# Side-chain changes in a minibinder against a bacterial large polyvalent protein-associated domain-containing protein

The target was a large polyvalent protein-associated domain-containing protein from bacteria.

Target sequence: MSTCTIPTEENGRVTLADVVNRDKRFRYMLLSRLQSDCDYYLHYGERHPKGLWAGDEALQIEFMTKLYESFKADEKPEWLTMEQIRRYAAEMLGTGS

Starting minibinder: SLEELKELLKEVRKLKKEYRTKGKSPSKEEKKRIIKEFKEYLQSVENEEFREWILKRIEVIDLDKVEEFLFLMENLIQKVIDAEEIANQ

Backbone model:
Amino acid sequence: MSTCTIPTEENGRVTLADVVNRDKRFRYMLLSRLQSDCDYYLHYGERHPKGLWAGDEALQIEFMTKLYESFKADEKPEWLTMEQIRRYAAEMLGTGS
Amino acid sequence: SLEELKELLKEVRKLKKEYRTKGKSPSKEEKKRIIKEFKEYLQSVENEEFREWILKRIEVIDLDKVEEFLFLMENLIQKVIDAEEIANQ
């Protein structure tokens, strides 16, 4: 949704627009953290959504996707592909209801 | 101890707030101390794969990029706190 927001540790809110409009360095950093959170969630965090930056599986994937798409084709990170994001989505959202 | 790690997280959050509101950057020595204390706690983490996973994430943090340092350290410390609390339940 266009109004997706995420609380910060300061009780502020972060929208999708806030992050995709940040500078390239920030967007790489956040995307890397989002991926690390997914790996933690699946392998070490017992699938607790608290370990996700976005706090929710669907929001996590949406932010990852939009951040990935925000990069030009020659600026996409070499350490993450859209196929990997789809695999995270399948593993995190495809279980249960 | 886990309580000491929780205090370290509070310290990182305070530094993050001061950087965002006052433009005050932690010293190089302060950043290195935070990493040292975190690594000392990590020696007590029994899950070797998790410990190494965290250590690899610490190794790639650029100390000269203050916002990145604070953002990533906060996240890694919180992950370890959360994992240790799960192990105790």

All structures, and all judgements of whether a change strengthened, weakened or maintained binding, were computed rather than measured.

## Step 1: D to F at position 82

Changing D to F at position 82, in the binder's fourth helix, gave a variant that scored far below the starting design. The aspartate had formed a salt bridge with target K50, which phenylalanine could not supply. The variant could not be placed reliably on the target, so its contacts were unknown.

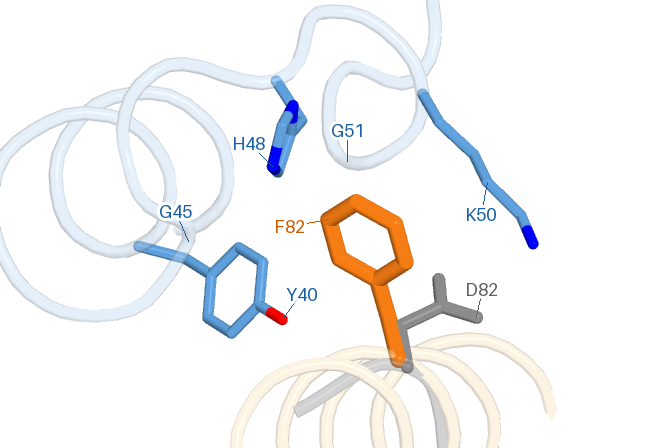
D to F at position 82, overlaid on the earlier pose near target Y40, H48 and K50, with the old side chain gray, the new one orange and target residues blue. Only one of the repeated predictions is pictured each time, with dashes for its possible hydrogen bonds; the text counts only contacts that most of the models share.

## Step 2: F to L at position 50

With F to L at position 50, in the third helix, the variant ranked lower than the start. The phenylalanine had rested against target Y40 and Y44. Leucine may have covered these rings less well, although its model was too uncertain to show this.

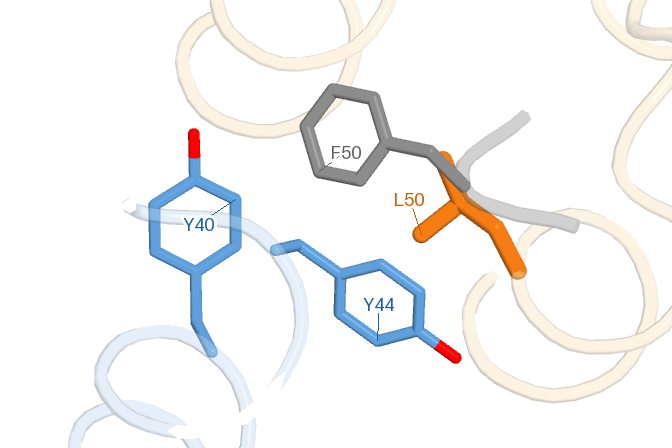
F to L at position 50, beside target Y40 and Y44.

## Step 3: D to W at position 82

The change from D to W at position 82 scored about level with the start and was not kept. Tryptophan gave up the salt bridge but lay against target Y40, K50 and G51, while binder N75 and K79 lost hydrogen bonds. The broad ring's new contacts may have offset those losses.

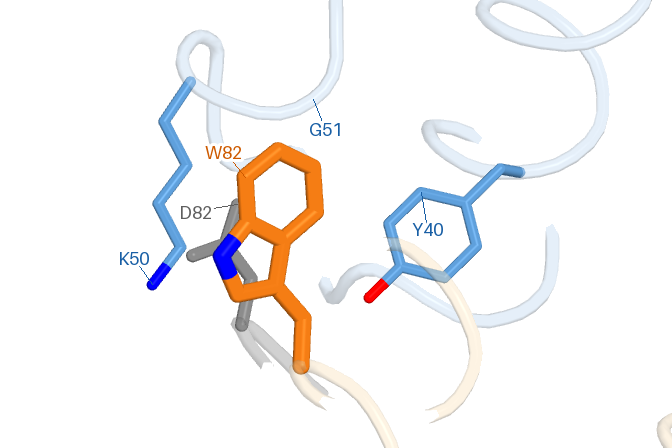
D to W at position 82, with target Y40, K50 and G51.

## Step 4: N to D at position 75

A variant with N to D at position 75, in the fourth helix, ranked higher and became the working design. A hydrogen bond to target R33 gave way to a salt bridge from a side chain of nearly the same shape. This pairing apparently outweighed the nearby negative charge of target D37, the approach of binder K79 to the similarly charged R33, and some contacts lost by binder F71 and K79.

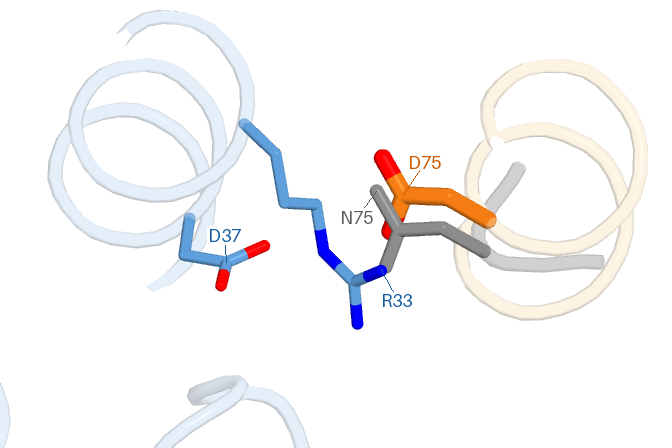
N to D at position 75, near target R33 and D37.

## Step 5: K to D at position 65

Changing K to D at loop position 65 produced a variant that scored above the working design and replaced it. Lysine had lain against target R25, itself positively charged, whereas aspartate formed a salt bridge with it. Complementary charge was the likely source of the gain.

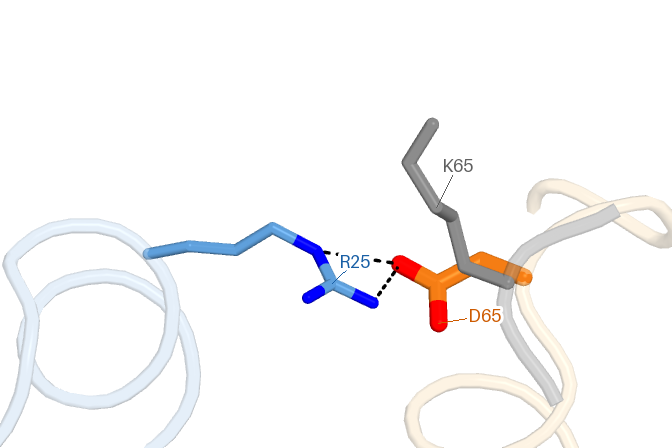
K to D at position 65, beside target R25.

## Step 6: N to M at position 47

The design ranked far lower after a change from N to M at loop position 47. Asparagine had only grazed target Y44, but methionine met target F26 and M29, with the binder in a different pose. An exposed hydrophobic side chain may have encouraged this less favorable arrangement.

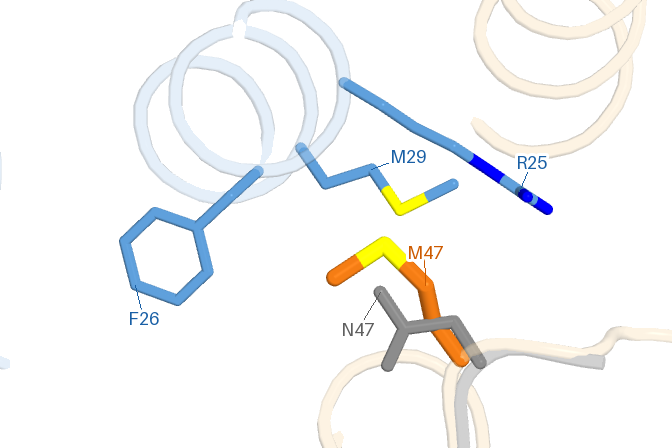
N to M at position 47, with the old binder overlaid on the new pose near target R25, F26 and M29.

## Step 7: D to M at position 82

The variant carrying D to M at position 82 scored below the working design. Aspartate had touched target K50, here without a salt bridge, and methionine reached both K50 and G51. The added contact perhaps did too little to compensate for removing a negative charge near the lysine.

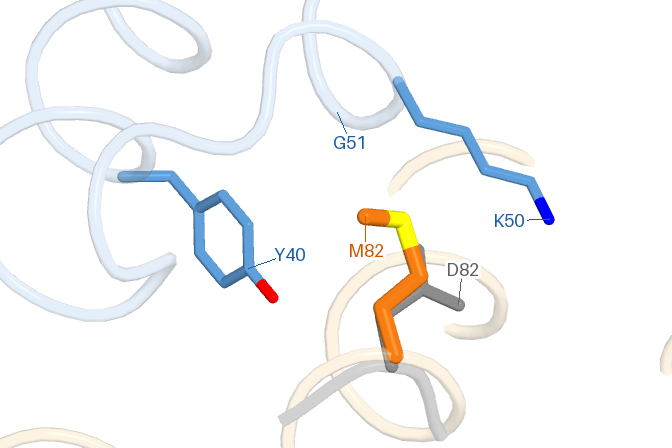
D to M at position 82, with target Y40, K50 and G51.

## Step 8: D to F at position 82

Made this time alongside binder D65 and D75, the change from D to F at position 82 ranked far lower than the working design. Where aspartate had touched only target K50, phenylalanine also reached Y40, H48 and G51, and binder F71 regained target L30. These wider contacts did not explain the drop, nor why tryptophan had been tolerated earlier.

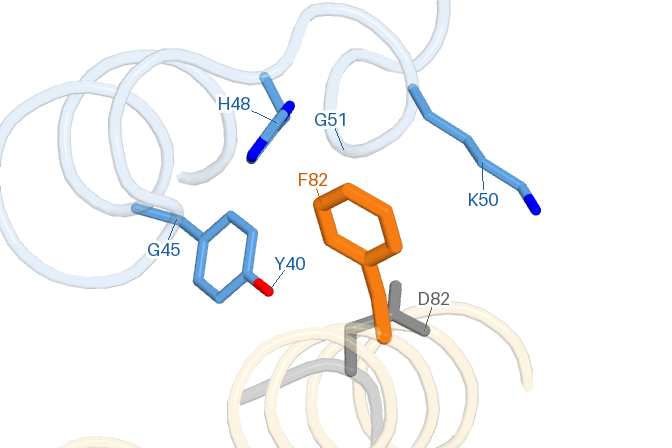
D to F at position 82, among target Y40, G45, H48, K50 and G51.

## Step 9: S to T at position 25

Changing S to T at loop position 25 left the ranking essentially unchanged, and serine was retained. Neither of these small, hydroxyl-bearing residues made a lasting contact with the target.

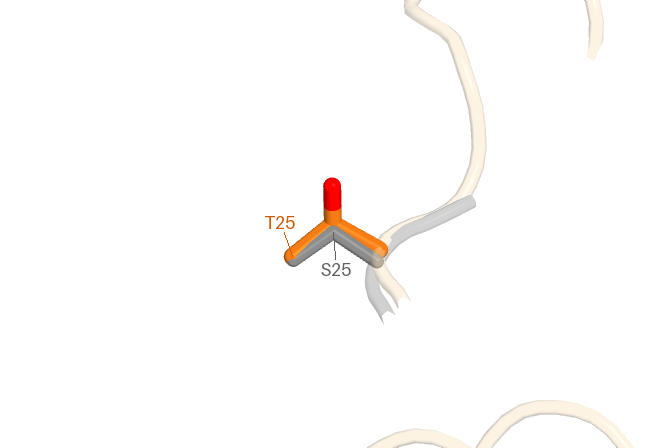
S to T at position 25, with no target residue close enough to draw.

## Step 10: Y to A at position 41

With Y to A at position 41, in the second helix, the variant scored above the working design and was carried forward. Neither residue consistently touched the target, so contacts did not account for the gain. Removing the large ring may have altered how the binder's helices settled together.

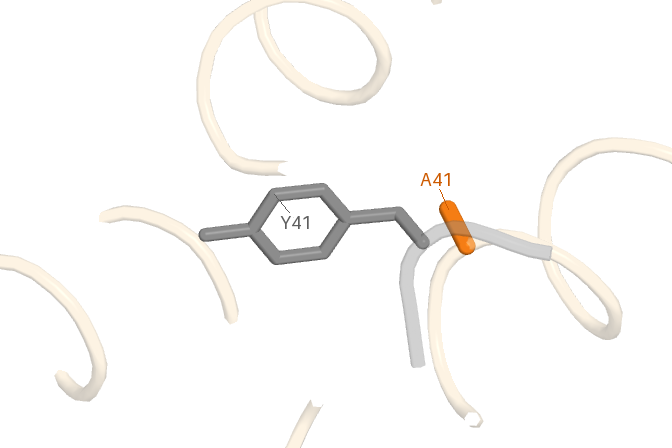
Y to A at position 41, with no target residue within drawing range.

## Step 11: E to V at position 68

The change from E to V at position 68, in the fourth helix, ranked lower than the new working design. Both side chains leaned on target M29, leaving no clear explanation in the contacts. Valine branches close to the backbone and generally suits helices less well, which may have contributed.

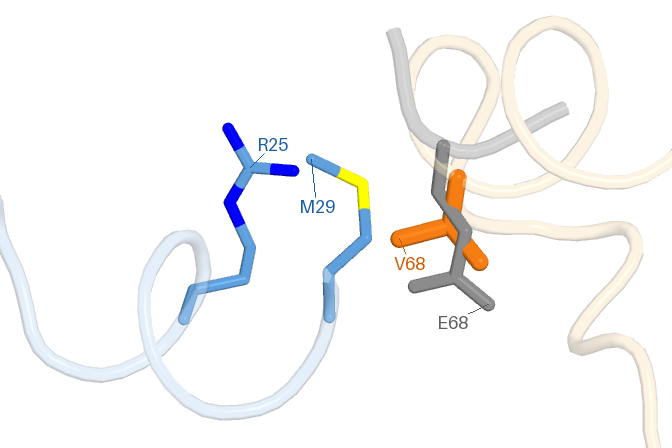
E to V at position 68, near target R25 and M29.

## Step 12: R to D at position 20

A charge reversal in the first helix, R to D at position 20, scored below the working design. Arginine had reached target E10, whereas aspartate made no stable contact, and binder D65 also lost its close fit against target R25. A short acidic side chain was probably a poor match for the target's acidic loop.

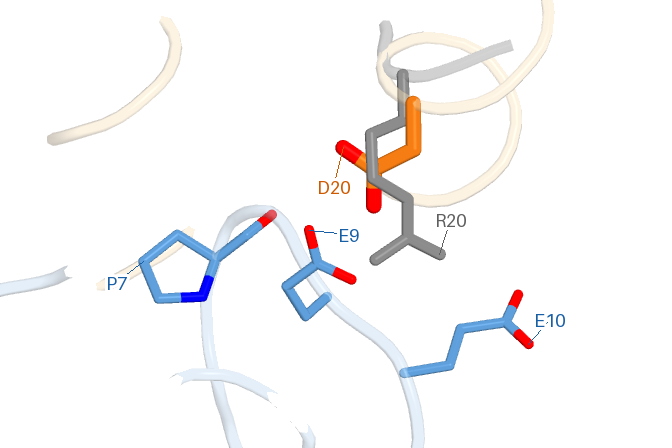
R to D at position 20, with target P7, E9 and E10.

## Step 13: E to D at position 67

Shortening E to D at position 67, in the fourth helix, made the design rank lower. The salt bridge moved from target R22 to R25, binder D65 no longer nestled against R25, and binder F71 lost contact with target W53. Since the charge was preserved, glutamate's longer reach seemed to matter.

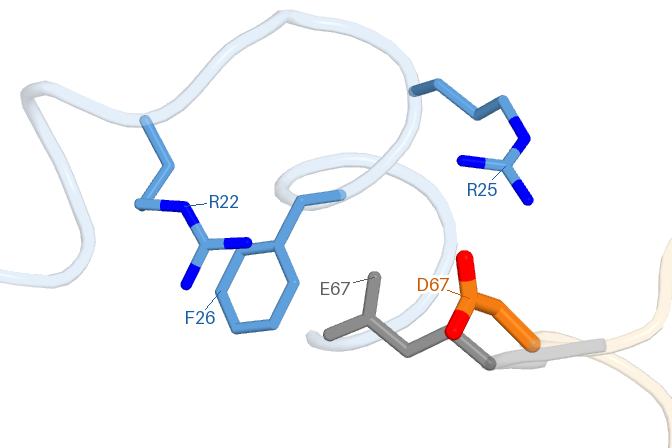
E to D at position 67, near target R22, R25 and F26.

## Step 14: W to S at position 53

The variant with W to S at position 53, in the binder's third helix, scored far below the working design. Tryptophan had covered target S36, Y40 and Y44, and with serine no dependable pose emerged. The small polar side chain probably removed a major anchoring surface.

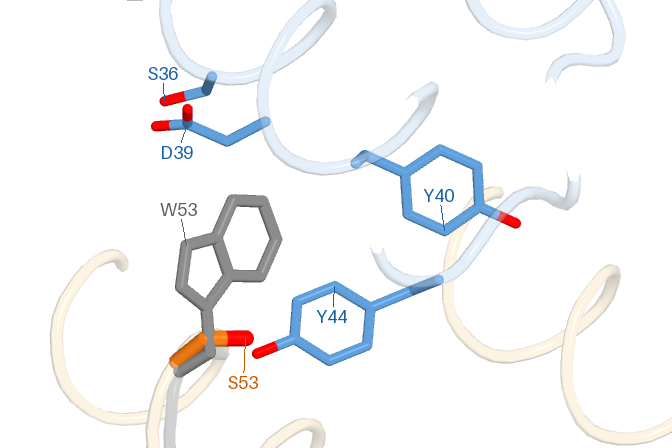
W to S at position 53, overlaid on the earlier pose near target S36, D39, Y40 and Y44.

## Step 15: E to R at position 74

Changing E to R at position 74, in the fourth helix, made little difference to the ranking and was not carried forward. A like-charge pairing with target E9 became a salt bridge, but the arginine also sat near target R33. The new attraction and repulsion may have roughly cancelled.

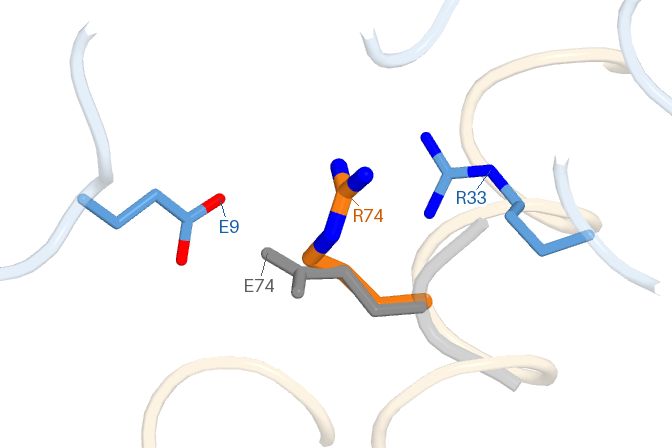
E to R at position 74, with target E9 and R33.

## Step 16: R to K at position 20

With R to K at position 20, the variant ranked about even with the working design, which stayed in place. Lysine preserved the contact with target E10 and added a salt bridge to it. Either long, positive side chain appeared adequate here.

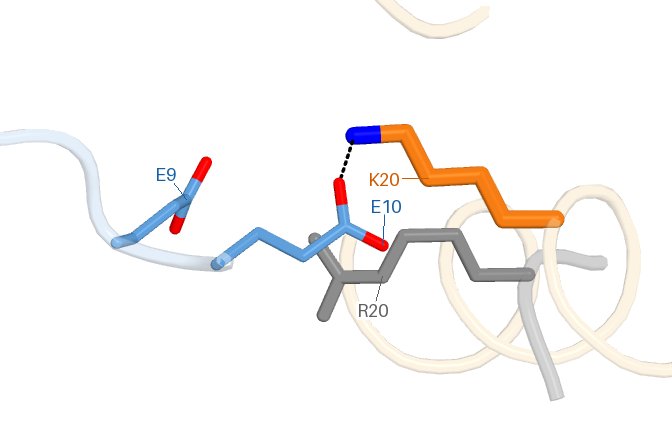
R to K at position 20, beside target E9 and E10.

## Step 17: W to Y at position 53

The change from W to Y at binder position 53 ranked far lower than the working design. Tyrosine hydrogen-bonded to target S36 and still touched Y44, but lost Y40. Elsewhere, binder E49 lost its hydrogen bond and contact with target Y44, while binder K79 came to rest against target D37. As with serine, the result suggested a need for tryptophan's broad surface, which new hydrogen bonds did not replace.

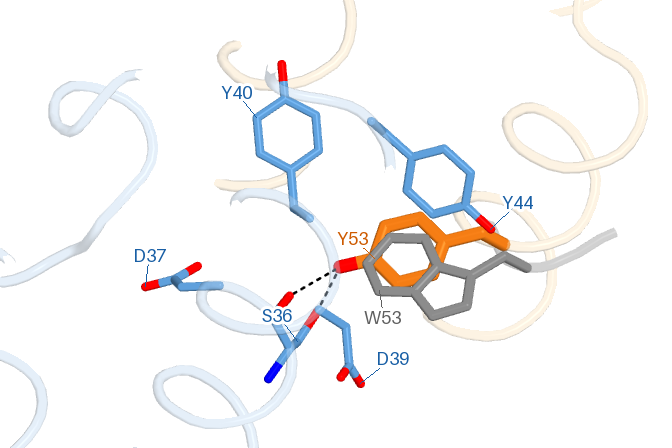
W to Y at position 53, among target S36, D37, D39, Y40 and Y44.

## The final design and what the predictions favored

The best design combined N to D at position 75, K to D at position 65 and Y to A at position 41. It scored far above the start, and its interface was predicted with confidence.

Final minibinder: SLEELKELLKEVRKLKKEYRTKGKSPSKEEKKRIIKEFKEALQSVENEEFREWILKRIEVIDLDDVEEFLFLMEDLIQKVIDAEEIANQ

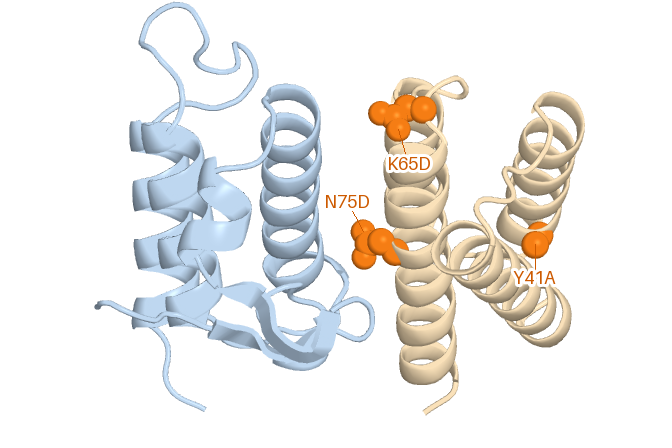
The final complex, with the target pale blue, the binder pale orange and side chains that differ from the start as orange spheres.

The predictions favored large aromatic side chains against target Y40 and Y44, namely phenylalanine at binder position 50 and especially tryptophan at 53. Binder F71 covered target M29, L30, R33 and W53, and binder K79 paired with target D37, although neither position was varied.

Around these contacts, the models favored complementary charges of suitable length: aspartate at binder positions 65 and 75 for target R25 and R33, glutamate at 67 for target R22, and arginine or lysine at 20 for target E10. Aspartate at 82 suited target K50, and only tryptophan matched it among the replacements tried. Glutamate was preferred to valine at 68, and alanine to tyrosine at 41, for reasons the contacts did not reveal.

The predictions argued against shrinking the aromatic anchors, shortening E67, placing aspartate at 20, or introducing methionine at 47 and either methionine or phenylalanine at 82. Added contacts alone did not ensure stronger predicted binding, and a new salt bridge at 74, which came with a new like-charge neighbor, brought no clear gain.